The target is a type III secretion system chaperone from Pseudomonadota. Its site consists of a helix, acidic at one end and largely hydrophobic further along, together with the following loop and nearby strands.

Target sequence: MTMDRQPLHPIVAHCMSAYAIPESALAHDGGVTIMVDDVYGLRLVPMAQGWLGVKSRLCLLPAPGDDRDELLLRCGGFAFGMLLNSPGSMVIDATGESLLLQMMLRPDCRAEGFADLLGDFVNALSAWRSVARAGGSL

The starting design is an 81-residue minibinder with three helices: MAKSSSKMATEFIELLFELNQELQELKQNGEFPEDLPDETKEKIAKLKKIMKEFKKKFPSVKGEFDGSTRTFAENLAEFSE

All structures and effects on binding described here are computed, not measured. Each mutant is made from, and compared with, the parent, meaning the best design so far.

## F72Y

What does a hydroxyl do at binder F72, a helix 3 residue resting on target F80, L83 and L84?

The score hardly moves, and the parent stays. The tyrosine lies against target M82 instead, so one contact may be making up for the others.

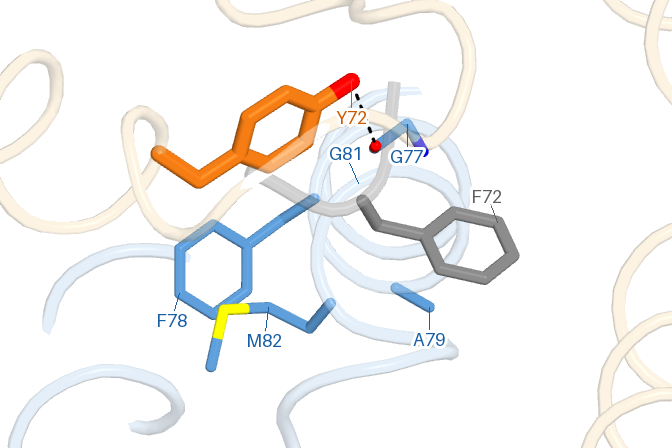
F72Y near target G81 and M82, with the old binder laid onto the new pose, the old side chain gray, the new one orange and the target's residues blue. Here and below, any dashes link polar atoms that lie close in one sampled model; the text counts only contacts that most of the models share.

## A9Y

Binder A9, in helix 1, sits against target D69 and L72. What happens when it becomes tyrosine?

A9Y is predicted to weaken binding and is dropped. The mutant cannot be placed reliably on the target, but a likely explanation is that the ring crowds a space suited to a methyl group.

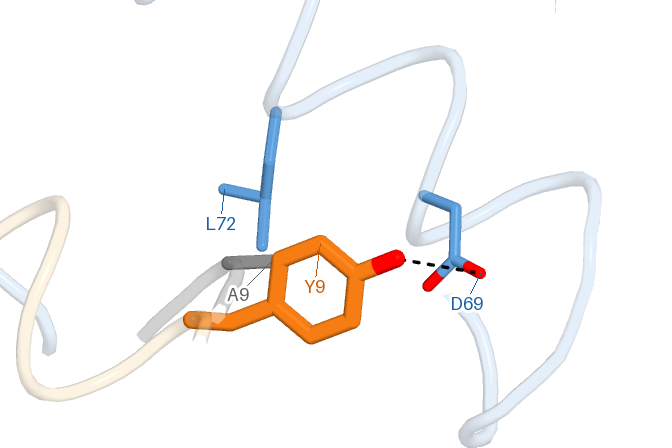
A9Y with target D69 and L72.

## F12D and F65Y

Binder F12 in helix 1 touches target L73 and G76, while binder F65 in helix 3 touches target G81. How do F12D and F65Y fare together?

They are about level with the parent by the score and are not kept. Neither new residue holds a steady contact, and the binder shifts. Its S5 and A9 lose their contacts, while its M8 reaches target L72 and its L16 and F17 reach target M90. This repacking may offset the losses.

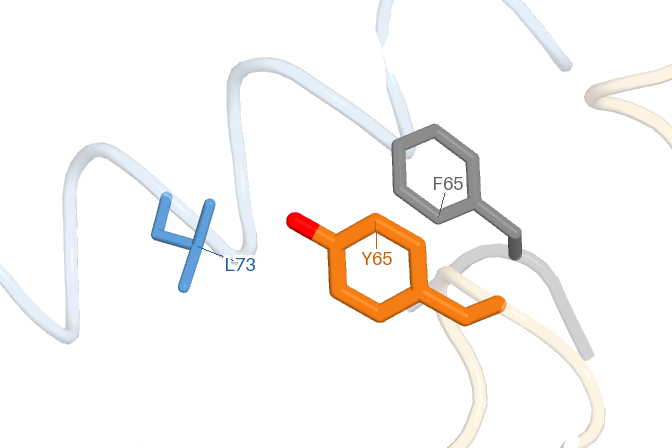
F65Y and target L73, with the old binder laid onto the new pose.

## M51W

What comes of putting tryptophan at binder M51, which meets target F80 from helix 2?

Predicted binding is essentially unchanged, so methionine stays. The indole leans on target L73 instead, apparently an even trade of hydrophobic contacts.

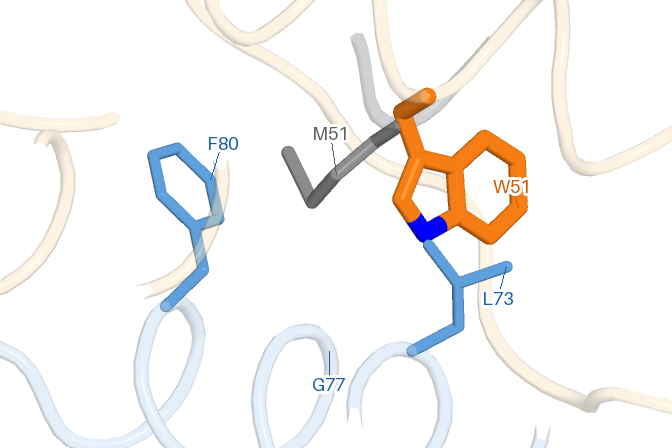
M51W with target L73, G77 and F80.

## M51I

And if binder M51, against target F80, becomes the shorter, branched isoleucine?

The score again shows no real difference, and the edit is left behind. Isoleucine has no lasting contact with the target, and binder F72 loses target L83. Both substitutions suggest that the methionine's contact contributes little.

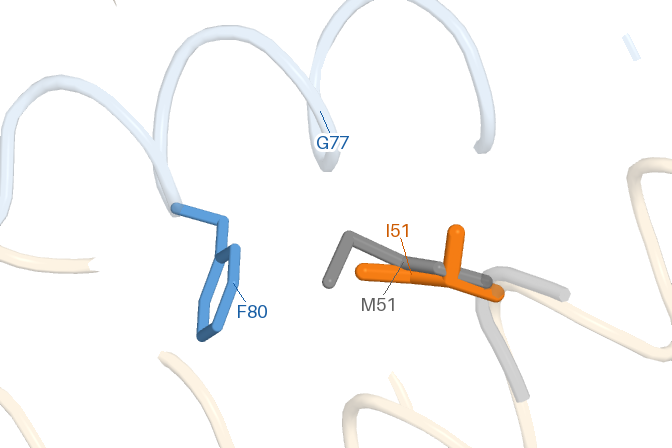
M51I with target G77 and F80.

## F72D

Binder F72 covers target F80, L83 and L84. What is the effect of a small, charged aspartate there?

The mutant roughly ties by the score, and the parent is retained. Aspartate touches only target L84. Taken with F72Y, this implies that the phenylalanine matters less than its contacts suggest.

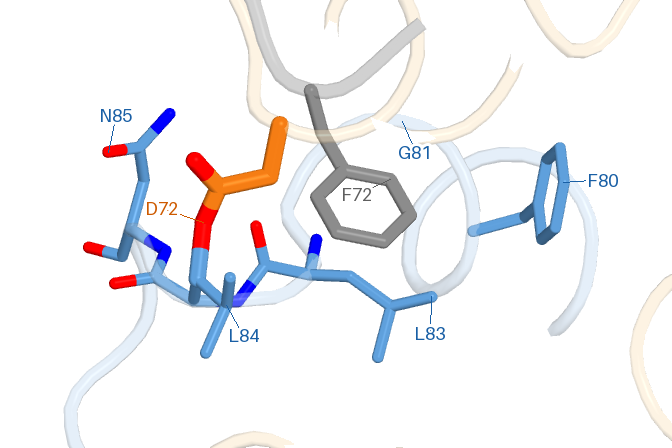
F72D with target F80, L83 and L84.

## L16Q and L47F

Binder L16 in helix 1 lies over target G76, A79 and F80, and binder L47 in helix 2 also meets that F80. What follows from L16Q with L47F?

The pair is inferior by the score and is discarded. No dependable pose emerges. Burying a polar amide on a hydrophobic patch could be costly, as could crowding it with another ring, and this mutant cannot separate the two.

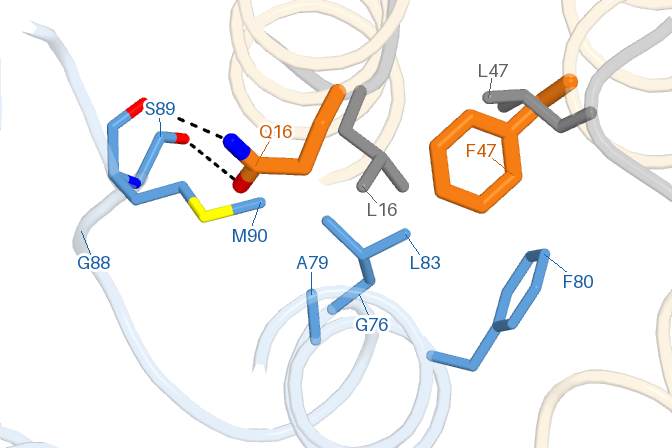
L16Q and L47F with target G76, A79, F80 and L83.

## M1I and F12K

Binder M1, in the terminal loop, only grazes target D66, whereas binder F12 rests on target L73 and G76. What do M1I and F12K do?

Together they are predicted to weaken binding greatly, and neither is kept. The binder's placement is uncertain. Lysine beside a hydrophobic surface is a plausible cause, but M1I is not ruled out. Since the mutant containing F12D holds level, losing the ring is unlikely to be the whole explanation.

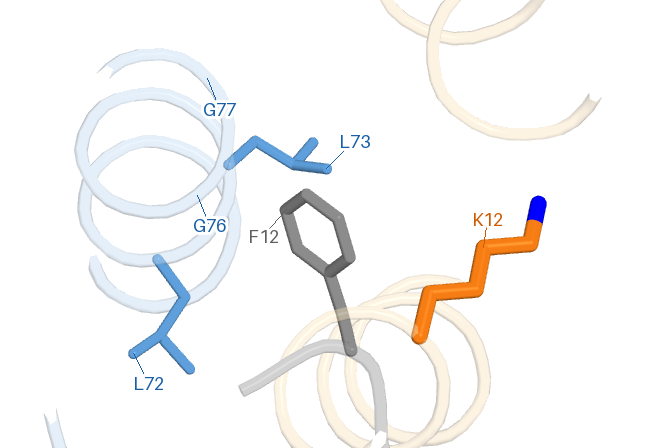
F12K with target L72, L73, G76 and G77.

## A2P and F65W

Binder A2, in the same loop, brushes target D66, and binder F65 contacts target G81. How does A2P with F65W compare?

The score barely distinguishes it from the parent, which stays. Proline makes no stable contact, tryptophan settles on target G77, and binder M51 loses target F80. Position 65 seems to accept different aromatic rings, perhaps because the target's glycines leave room.

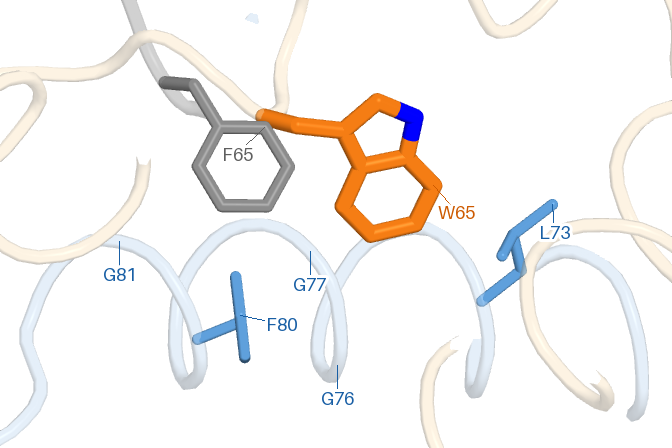
F65W with target G77, F80 and G81.

## L76P

What if proline replaces binder L76, which touches target F80 from helix 3?

Binding is predicted to stay much the same, and the edit is not adopted. Proline has no steady partner on the target, but binder I44 now reaches target F80. Proline usually disrupts helices, though the cost may be small this near the chain's end.

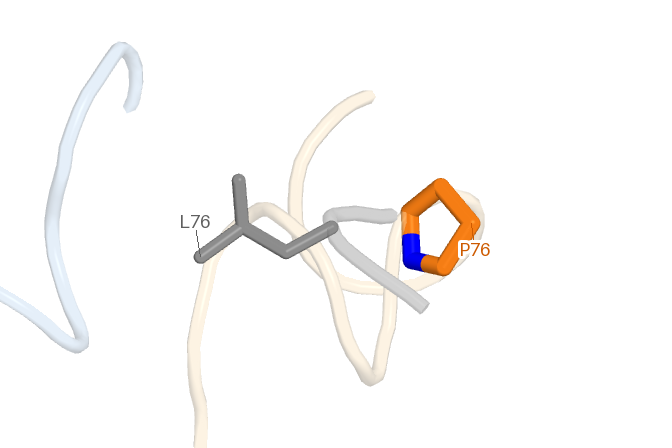
L76P, with the old binder laid onto the new pose and no target residue near enough to draw.

## F54L

Binder F54, in helix 2, presses against target L73. What does leucine do in its place?

F54L is predicted to strengthen binding greatly, and this mutant becomes the parent. Leucine touches the same target L73, so the contacts alone do not explain the gain. A smaller aliphatic side chain may fit more comfortably between the helices.

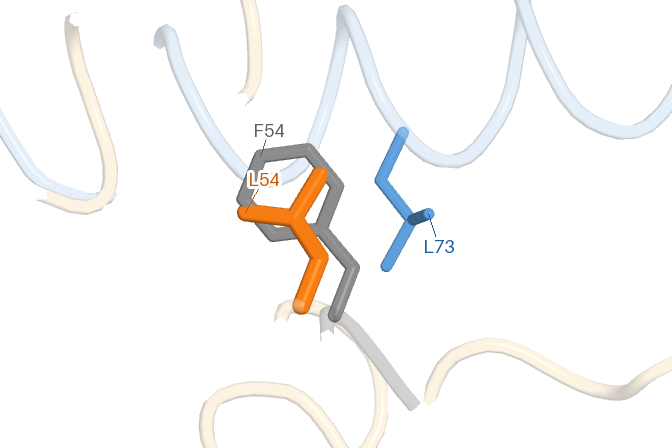
F54L with target L73.

## F58R and E78D

Binder F58, in a loop, spans target D66, D69, E70 and L73, while binder E78 in helix 3 has no regular target contact. What results from F58R with E78D?

The mutant is far inferior by the score and is set aside. Arginine keeps only target E70, and aspartate remains out of contact. Binder K57 loses its salt bridge to target D66, and binder Q28 its hydrogen bond to target R106, although binder S6 and N20 add contacts. Arginine might seem suited to this acidic patch, but the ring's broad packing is probably worth more. A contribution from E78D cannot be excluded.

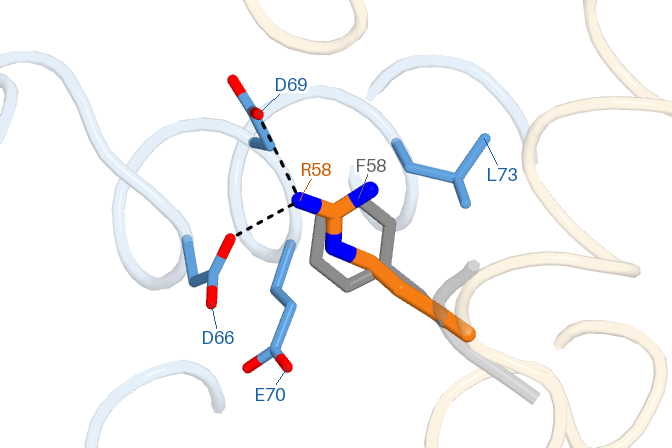
F58R with target D66, D69, E70 and L73.

## L23R and L54I

Binder L23 in helix 1 nestles against target L83 and L84, and binder L54 against target L73. Where do L23R and L54I lead?

They are predicted to weaken binding sharply, so both leucines stay. Arginine lies against target S86 and hydrogen bonds to the backbone of target L83 and S86, while isoleucine still touches target L73. The binder shifts and gains some packing elsewhere, but its N20 loses target L83, and its K57 and F58 lose target D66. Either lost hydrophobic packing at position 23 or altered branching at position 54 could be responsible.

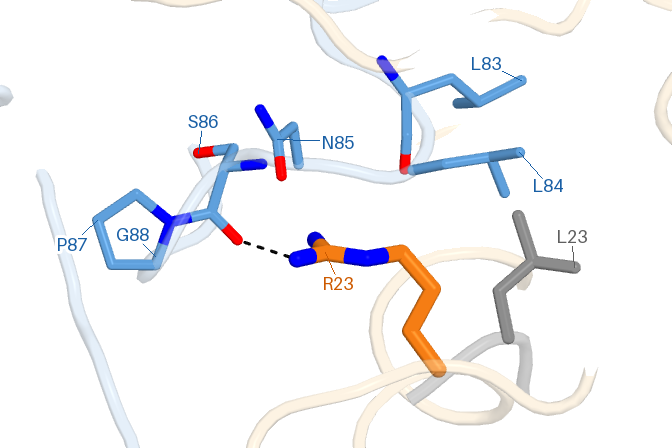
L23R with target L83, L84 and S86.

## S68G and T71Q

Neither S68 nor T71, both in binder helix 3, touches the target consistently. What happens with S68G and T71Q?

By the score this mutant is far superior, and it becomes the parent, carrying F54L along. Glycine skims target G77, F80 and G81, and glutamine rests on target G81. Binder F17 gains target Q102 and M104, and binder N20 trades its hydrogen bond to target S89 for packing. Binder Q28 loses its hydrogen bond to target R106, and binder V61 its contact with target E70. Glycine may allow a closer approach while glutamine adds reach, but neither edit is tested alone.

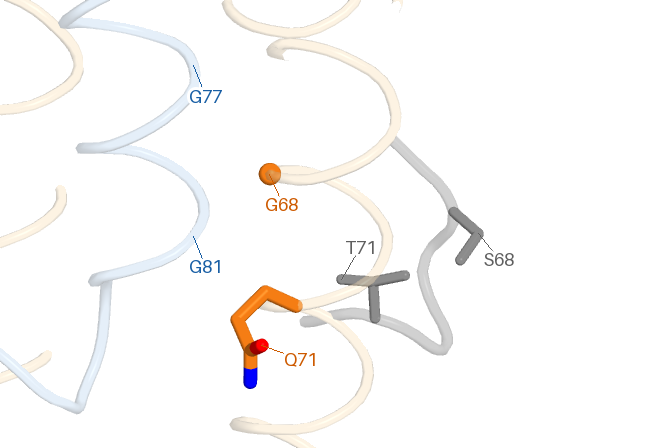
S68G and T71Q near target G77 and G81, with the old binder laid onto the new pose.

## Q21W

Binder Q21, in helix 1, touches target M104 in the parent. How does tryptophan fare there?

Q21W is predicted to weaken binding by a wide margin and is rejected. The ring reaches the target's W51, but binder F17 loses target Q102 and M104, and binder A9 moves from target L72 to L73. The added bulk probably disturbs how helix 1 sits on the strands.

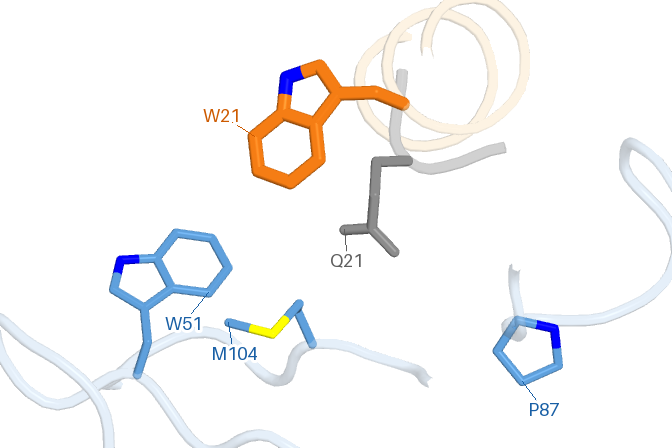
Q21W with target W51, P87 and M104.

## I13V

Binder I13, in helix 1, fits against target L72 and M90. What does trimming it to valine do?

The result is inferior by the score, so isoleucine stays. Valine keeps both partners, and binder S6 and N20 gain hydrogen bonds. However, binder A9 loses target L72, and binder F17 loses target Q102 and M104. Isoleucine's extra carbon may help seat the helix in a way those bonds cannot replace.

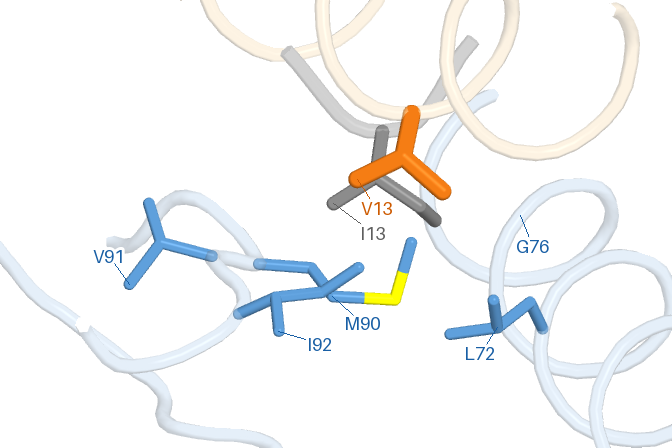
I13V with target L72, M90 and I92.

## The overall design

Which design comes out best?

It is the one carrying F54L, S68G and T71Q, which is far superior to the start by the score and has a confidently predicted interface.

Final sequence: MAKSSSKMATEFIELLFELNQELQELKQNGEFPEDLPDETKEKIAKLKKIMKELKKKFPSVKGEFDGGTRQFAENLAEFSE

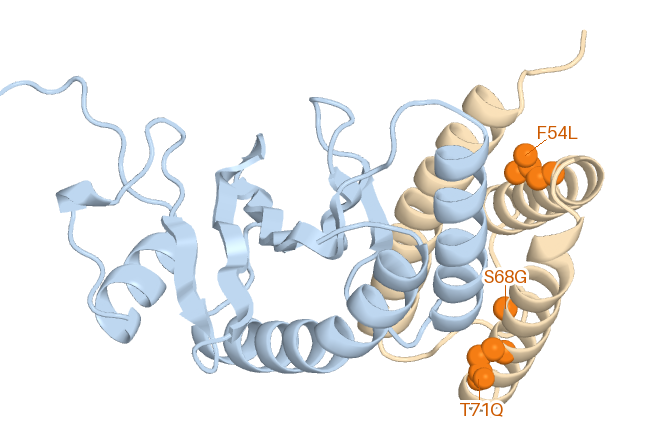
The whole final complex, with the target pale blue, the binder pale orange and side chains that differ from the start as orange spheres.

## What does this target want from a binder?

The predictions favor closely fitted hydrophobic packing. In binder helix 1, that means a small A9 by target D69 and L72, I13 on target L72 and M90, and F17 against the target's strands. Binder L16 and L23 cover the target's hydrophobic stretch from A79 to L84, and binder F58 spans target D66 to L73 beside the salt bridge from binder K57. Keeping those leucines and F58 appears preferable, though the evidence comes from paired edits.

Against target L73, the predictions favor leucine over phenylalanine at binder position 54. Facing target G77 and G81, they favor glycine at binder position 68 together with glutamine at 71. Binder positions 51, 65, 72 and 76 tolerate the substitutions tried in the starting design.

The edits to avoid, as modelled, are large rings at binder positions 9 and 21 and shortening position 13 to valine. With less certainty, the same goes for lysine at 12, glutamine at 16 and arginine at 23 or 58.